Substitutions in a nanobody against a Clostridiaceae DUF2935 protein

The target is a DUF2935 domain-containing protein from a Clostridiaceae bacterium.

Target sequence: MQYFYGDKMLLRALDETEFWKLQEAEHTIVIRQIVPDLEDEYVNQLQNYEQTFSQTRAAAARYMEAALMSGVQPGSQLERQIMQFLNICVRQSRDFIAFLNMISVQSAAVRDNPVAVTVVDHIRRESEYYVEIITAVMQFEQRA

Starting nanobody, numbered sequentially: EVQLVESGGGLVQAGGSLRLSCVASGIDFDFFSMAWYRQPPGNERDWVATINNGYASYADSVKGRFTVSRDNAKNTLYLQMNSLEPEDTATYYCWDLYNQIWGQGTLVTVSS

Co-folded model of the target and the binder:
């Protein structure tokens, strides 16, 4: 009975990852649209983030398909690959959170635009929520 | 402790090339944004290039001449600078976004 919750939690984490990596990719576009005078270095970094998140979303979908086809056995190679992938996904979002914090302080275009400040802060909190969810799943899986 | 150490700067004639290195310790390079900035004498620090998970971007002033890359096995970020111009004279800094850490810089001087 308890053995099945482990693989269901990883499937849930992959599903959350697919959803939130799409959201993070779209958030990079939203920031560029609401801050039309955003400094070139930040525009270019957001475009890099968009590509990274889009590829990660596709990888999450492929891991989900593999997990559904074969199941995820405790101790298996697939389980290790998914755990490594989820760790990568968390690190990507933490890096993005650091970026959002940085532009809120260092970008004049963001600082001087109250709408941008509010939206960037909201986006940051959503990425923090994703990190919290996946970190909790990974901690649970390591105890099982 | 997180540290970044740049090297490879020096004096070069216009049209020449240099490769800068930034060796990182205590950082996981695989998944963090790293960047090169430069500070020309008497001026503010300018962005040069960024790399995130294999995607690179460049300031317009260096596109086509500079290439950023990294070697995760050596925890090293590189900046290959070709077709150097006197306007490229600056102290070059590597930057780790996540830890918000600068290196100490390496001076590049391009003579006419």
């Amino acid at each position: 009975m308890q053995y099945f919750y482990g693989d269901k939690m990883l499937l849930r984490a992959l599903d959350e990852t697919e959803f939130w990596k799409l959201q993070e990719a779209e958030h990079t576009i939203v920031i560029r649209q609401i801050v039309p005078d955003l400094e070139d270095e930040y525009v270019n970094q957001l475009q890099n983030y968009e590509q990274t998140f889009s590829q990660t979303r596709a990888a999450a979908a492929r891991y989900m398909e593999a997990a559904l086809m074969s199941g995820v056995q405790p101790g298996s190679q697939l389980e290790r690959q998914i755990m490594q992938f989820l760790n990568i996904c968390v690190r990507q979002s933490r890096d993005f959170i650091a970026f959002l914090n940085m532009i809120s302080v260092q970008s004049a275009a963001v600082r001087d635009n109250p709408v941008a400040v509010t939206v960037v802060d909201h986006i940051r909190r959503e990425s923090e929520y994703y990190v919290e969810i996946i970190t909790a799943v990974m901690q649970f899986e390591q105890r099982a | 402790e997180v540290q970044l150490v740049e090297s490879g700067g020096g004096l070069v004639q216009a049209g020449g090339s240099l490769r800068l290195s930034c060796v990182a310790s205590g950082i996981d390079f695989d998944f963090f944004s790293m960047a090169w900035y430069r500070q020309p004498p008497g001026n503010e620090r300018d962005w040069v290039a960024t790399i995130n998970n294999g995607y690179a971007s460049y300031a317009d002033s260096v596109k086509g001449r500079f290439t950023v890359s990294r070697d995760n096995a050596k925890n090293t970020l590189y900046l290959q600078m070709n077709s150097l111009e006197p306007e490229d004279t600056a102290t070059y800094y590597c930057w780790d976004l996540y830890n918000q850490i600068w290196g100490q810089g390496t001076l590049v001087t391009v003579s006419s």

All structures and binding effects reported here are computed; none are measured.

1. The first round makes F32I/N52G/Y98L in the binder's three CDR loops, where the old residues rest on target D95, Y49 and R94, respectively. With these in place, predicted binding falls sharply. No reliable pose emerges; shrinking all three side chains may remove too much contact surface.

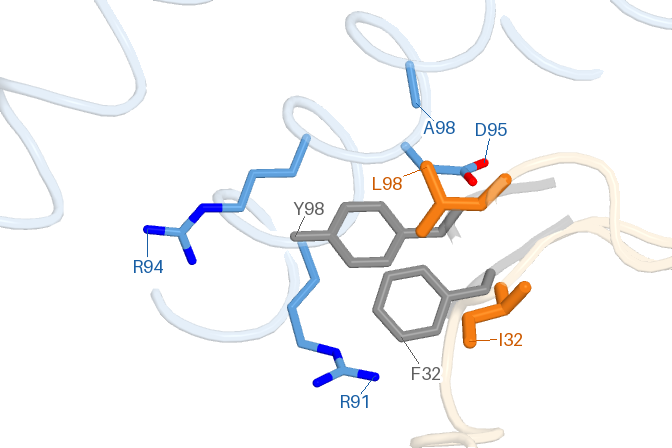
Y98L and F32I near target R91, R94 and D95, with old side chains gray, new ones orange and target residues blue. These views use one predicted model apiece and draw its polar contacts as dashes; the text counts only contacts that most of the models share.

2. F31Y/Y55F alters a CDR1 ring lying against target I88 and R91, and a CDR2 ring that meets target N48, Q51 and Q55, hydrogen-bonding to the last. Checked in silico, the pair looks like an upgrade and becomes the running best. Binder Y31 keeps the same neighbours, while F55 loses the hydrogen bond but reaches target T52. Broader ring packing may help, although these contacts explain little.

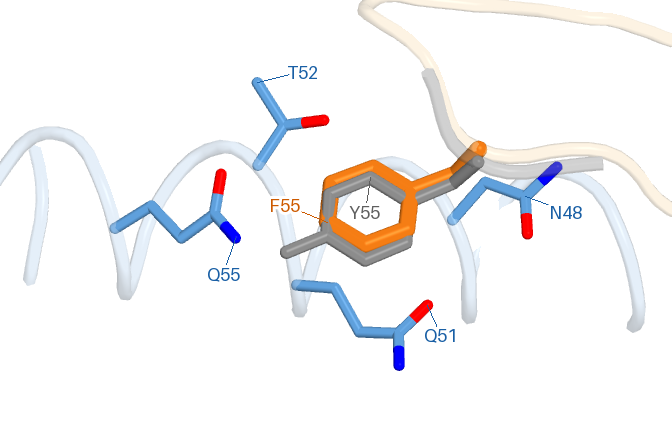
Y55F beside target N48, Q51, T52 and Q55.

3. D28L/N52H/N53Y replaces an aspartate salt-bridged to target R91 and two CDR2 asparagines near target T52. This form is predicted to perform far worse than the running best. Its placement is uncertain, but leucine cannot pair with arginine's charge, and the new rings may crowd the helix.

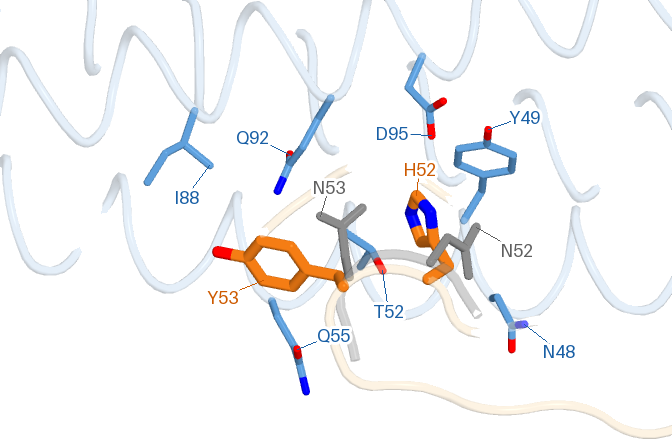
N52H and N53Y near target N48, Y49, T52 and Q55.

4. F32H/L97A changes the ring on target D95 and the CDR3 leucine against target F99 and M102. The variant's affinity probably sinks far below the running best. No dependable complex is modelled; alanine may be too short to reach that hydrophobic patch.

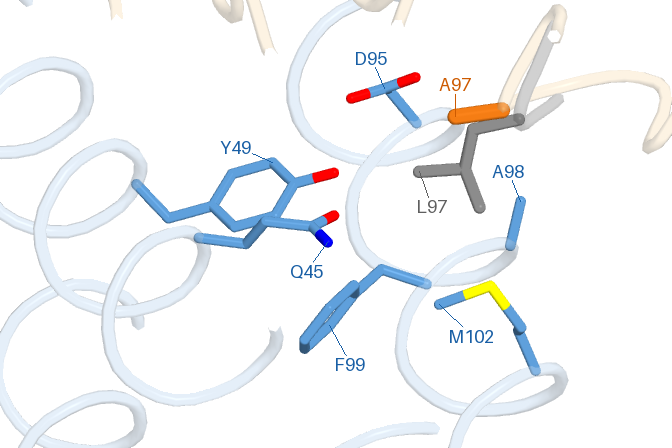
L97A, laid onto the earlier pose, near target F99 and M102.

5. In T50N/N52A/Q100A, the threonine lies against target Q45, the asparagine grazes target N48, Y49 and T52, and the glutamine brushes target A98 and M102. Once these are introduced, the predicted interaction weakens greatly. Without a trustworthy pose, the cause remains unclear.

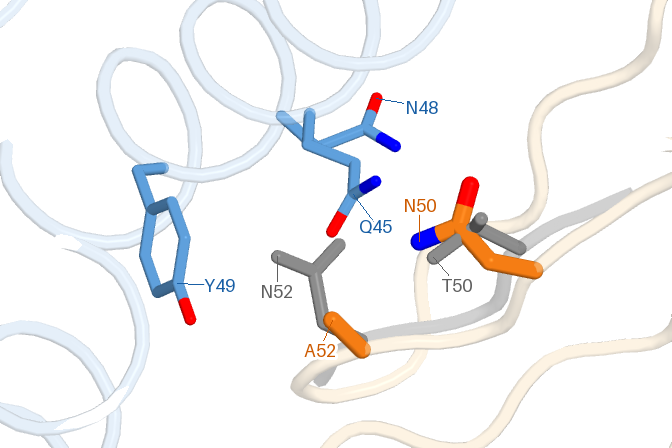
N52A and T50N near target Q45, N48 and Y49.

6. S57I/Y98F alters a CDR2 serine that touches target N44 and hydrogen-bonds to N48, and the tyrosine on target R94 and A98. With both in place, predicted binding drops steeply. The binder finds no convincing position. Both substitutions remove a hydroxyl, and branched isoleucine may fit poorly among the target's amides.

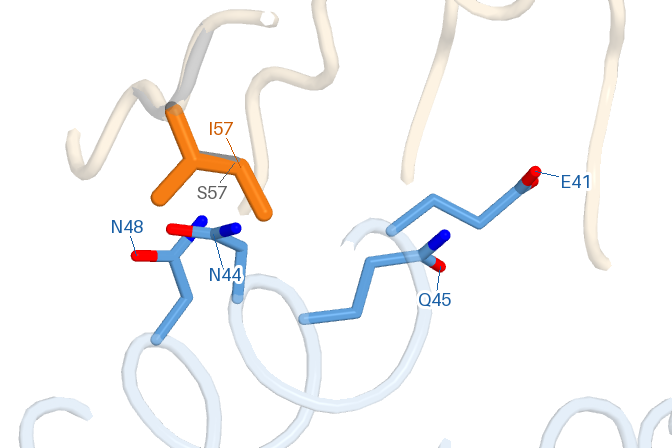
S57I, laid onto the earlier pose, near target N44 and N48.

7. Y31D/S33N/S57L changes that serine, the ring on target I88 and R91, and a CDR1 serine hydrogen-bonded to target Y49 and D95. In silico, this looks like a major downgrade. The pose is unresolved; plausibly, aspartate suits the target's isoleucine poorly and both serine sites lack room.

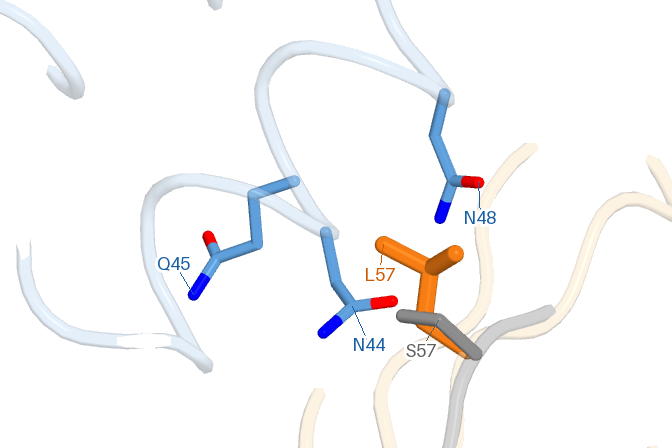
S57L near target N44, Q45 and N48.

8. N53D/F55K/S57G reworks the CDR2 residues that together cover target N44, N48, Q51, T52 and Q55. The form is predicted to perform worse than the running best. Binder D53 hydrogen-bonds to target T52, and K55 to target T52 and Q55, but G57 makes little contact. The new bonds apparently fail to offset losing the ring and the serine hydroxyl.

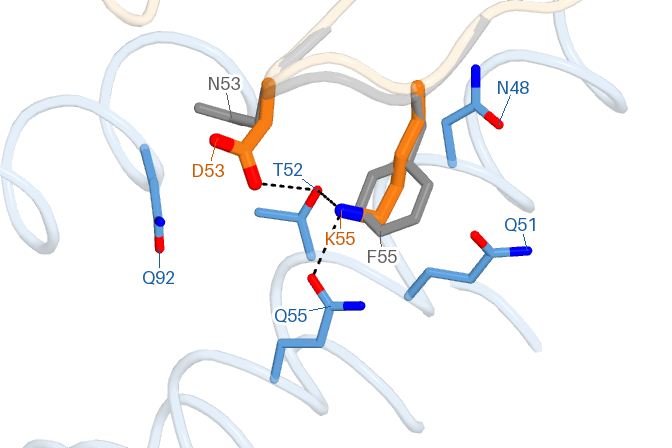
F55K and N53D beside target N48, Q51, T52 and Q55.

9. F32L/L97I/Y98Q replaces residues resting on target D95, on F99 and M102, and on R94 and A98, respectively. Affinity probably ends up far below the running best. No credible pose results; losing two rings while moving the leucine's branch point may spoil the fit along this helix.

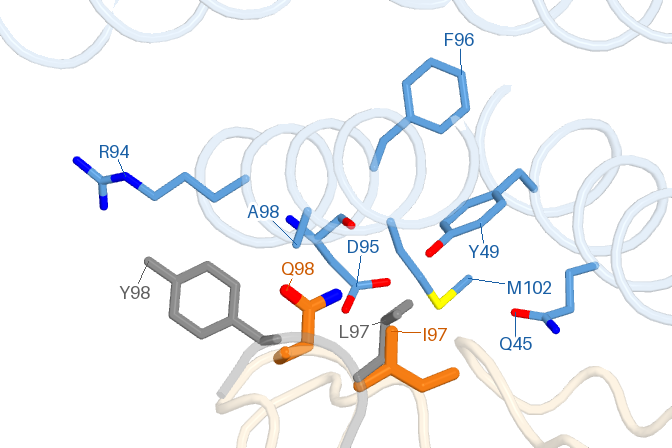
L97I and Y98Q, laid onto the earlier pose, near target R94, D95, A98 and M102.

10. F32Y/F55Y/L97N changes the ring on target D95, the ring spanning target N48 to Q55, and the leucine on target F99 and M102. Once these are introduced, the modelled interaction strengthens, and all three are carried forward. Binder Y32 reaches target R91, and Y55 hydrogen-bonds to target Q55 again. Binder N97 still touches target F99 and takes over S33's side-chain hydrogen bonds to target Y49 and D95, also bonding to the D95 backbone. A compact amide seems to suit this partly polar site, though its contribution is not isolated.

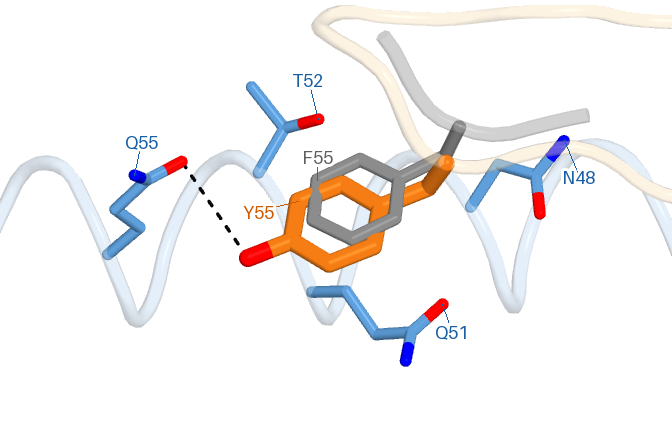
F55Y beside target N48, Q51, T52 and Q55.

11. D28E/Y55E/N97M alters the salt bridge to target R91, the tyrosine bonded to target Q55, and the asparagine bonded to target Y49 and D95. With these in place, predicted binding falls heavily. Binder E28 keeps the bridge, E55 covers less of the helix, and M97 packs between target D95 and M102 without hydrogen bonds. Although binder S33 recovers its bonds, losing the ring and amide probably costs more.

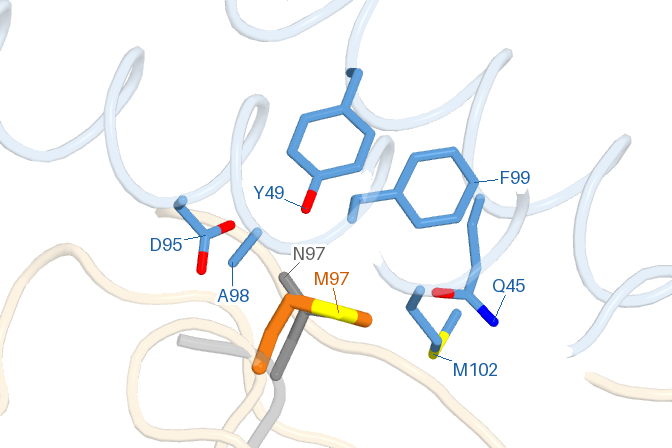
N97M among target Y49, D95, A98, F99 and M102.

12. Y31F/Y55I/N97Y replaces the tyrosine on target I88, the tyrosine across target N48 to Q55, and the same bonded asparagine. Computationally, this looks like a severe downgrade. No reliable pose is found; tyrosine may be too large for position 97, and isoleucine lacks a ring's flat face.

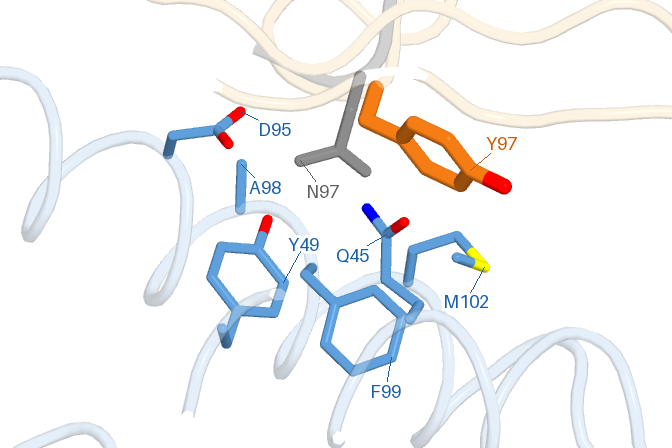
N97Y near target Y49, D95 and F99.

13. Y31F/S57H/Y98V changes residues touching target I88, N44 and N48, and R94 and D95, respectively. This form is expected to perform much worse than the running best. Binder F31 has no stable contact, H57 touches target N48 without bonding, and V98 meets target D95 but not R94. The interface appears to loosen at several points.

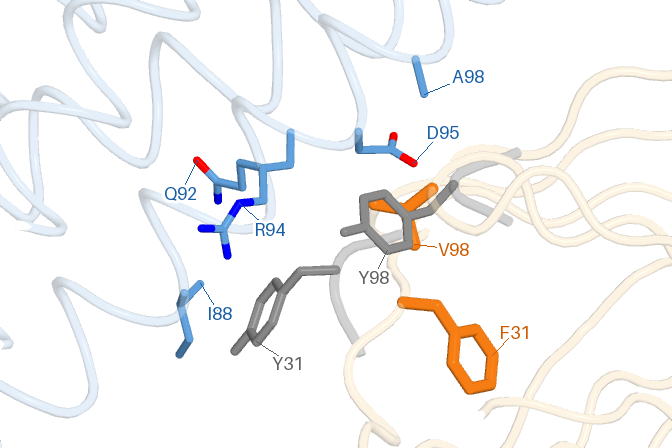
Y98V and Y31F near target I88, R94 and D95.

14. Y31L/S33D/S57F alters the tyrosine on target I88, the serine whose backbone bonds to target D95, and the serine at target N44 and N48. Affinity probably sinks well below the running best, by a large margin. The binder adopts a different pose, with L31 disengaged and F57 against target E41, Y42, Q45, F99 and M102. Binder D33 sits near target D95, so charge repulsion may add to the disruption caused by bulk at 57.

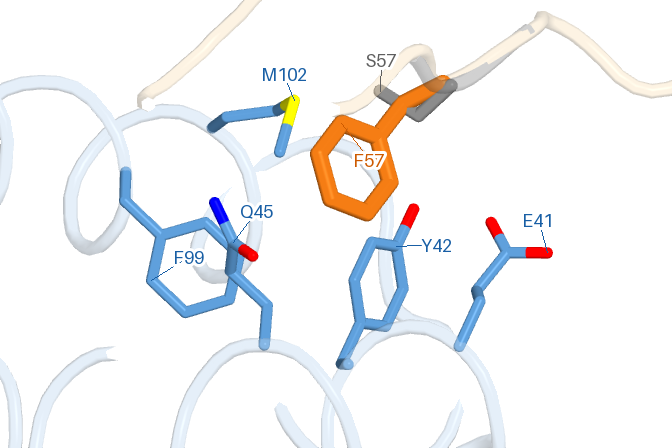
S57F near target E41, Y42, Q45, F99 and M102, with the old binder laid onto the new pose.

15. Y32F/N52S trims the tyrosine on target R91 and D95 and the asparagine on target Y49. Once the pair is introduced, the predicted interaction weakens. Binder F32 keeps its neighbours, but S52 no longer reaches target Y49, and binder N53 loses a hydrogen bond to target Q55. The shorter side chain may leave CDR2 less supported.

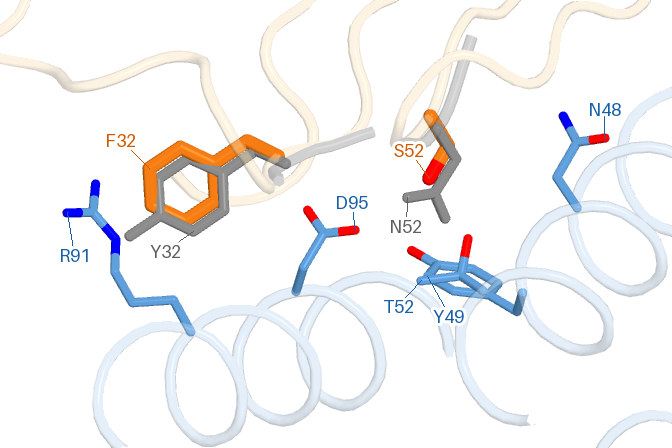
N52S and Y32F near target Y49, T52, R91 and D95.

16. T50Q/N53Q/Y98H changes residues contacting target Q45, T52 and Q55, and R94 and D95, respectively. With these in place, predicted binding declines. Binder Q50 gains a hydrogen bond to target N48 and Q53 turns to bond with target Q92, but H98 only skims the surface. Lost packing there and at binder N52 and S57 may outweigh the new bonds.

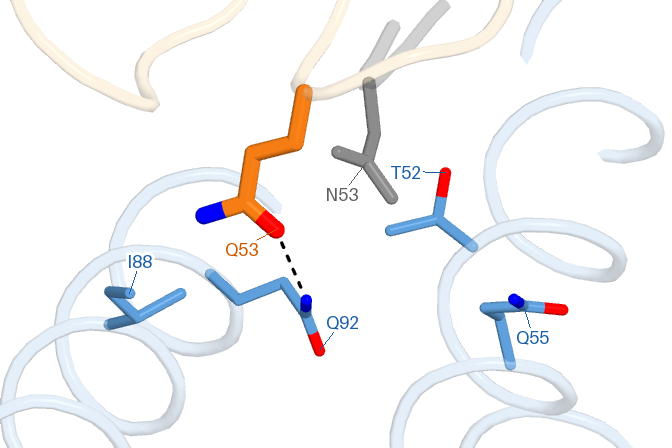
N53Q near target T52, Q55 and Q92.

17. Y32I/N53G/A56T replaces the tyrosine on target R91 and D95, the asparagine at target T52 and Q55, and an alanine grazing target N48. In silico, this looks like an upgrade and becomes the running best. Binder I32 stays on target D95, G53 and T56 make only faint contact, and D28 loses its salt bridge. Binder Y98 now also packs against target R91 and D95, perhaps using room freed at 32. Glycine may ease the CDR2 turn, but the contacts do not settle the cause.

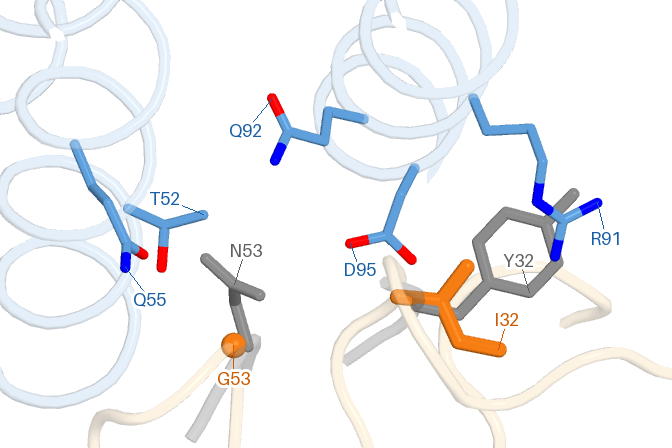
Y32I and N53G near target T52, Q55, R91 and D95.

The best design overall carries F31Y/F32I/N53G/A56T/L97N. It has a confidently modelled interface and is predicted to bind far better than the start.

Final sequence: EVQLVESGGGLVQAGGSLRLSCVASGIDFDYISMAWYRQPPGNERDWVATINGGYTSYADSVKGRFTVSRDNAKNTLYLQMNSLEPEDTATYYCWDNYNQIWGQGTLVTVSS

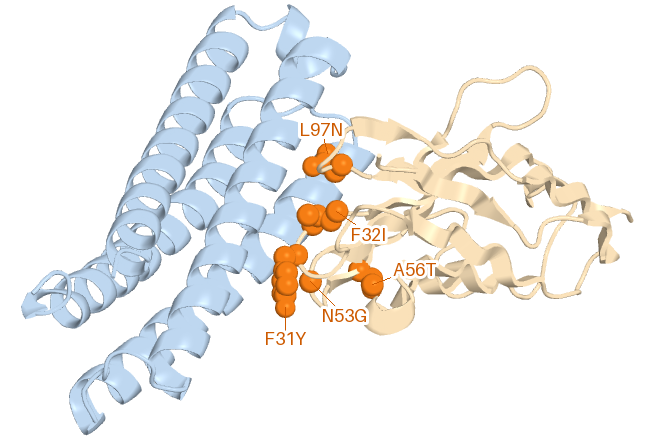
The final complex, with the target pale blue, the binder pale orange and side chains differing from the start as orange spheres.

The predictions favor a binder that lays rings along the target's helices and places small polar groups between them. Around target D95, they favor binder N97 bonding to target Y49 and D95, S33 bonding through its backbone, and Y98 covering target R91 and R94. Tyrosine suits position 31 against target I88. Position 32 accepts a ring or isoleucine depending on context, since isoleucine appears in both a losing and a winning combination. Along target N44 to Q55, the preference is for tyrosine or phenylalanine at 55, serine at 57, asparagine at 52 and threonine at 50. Framework Y37 and W47 meet target E41 but remain untested.

The predictions disfavor bulk at 57, negative charge at 33, replacing Y98 or N52, and trading a ring's packing for extra hydrogen bonds. Because every round changes several residues together, each preference is an inference from combinations.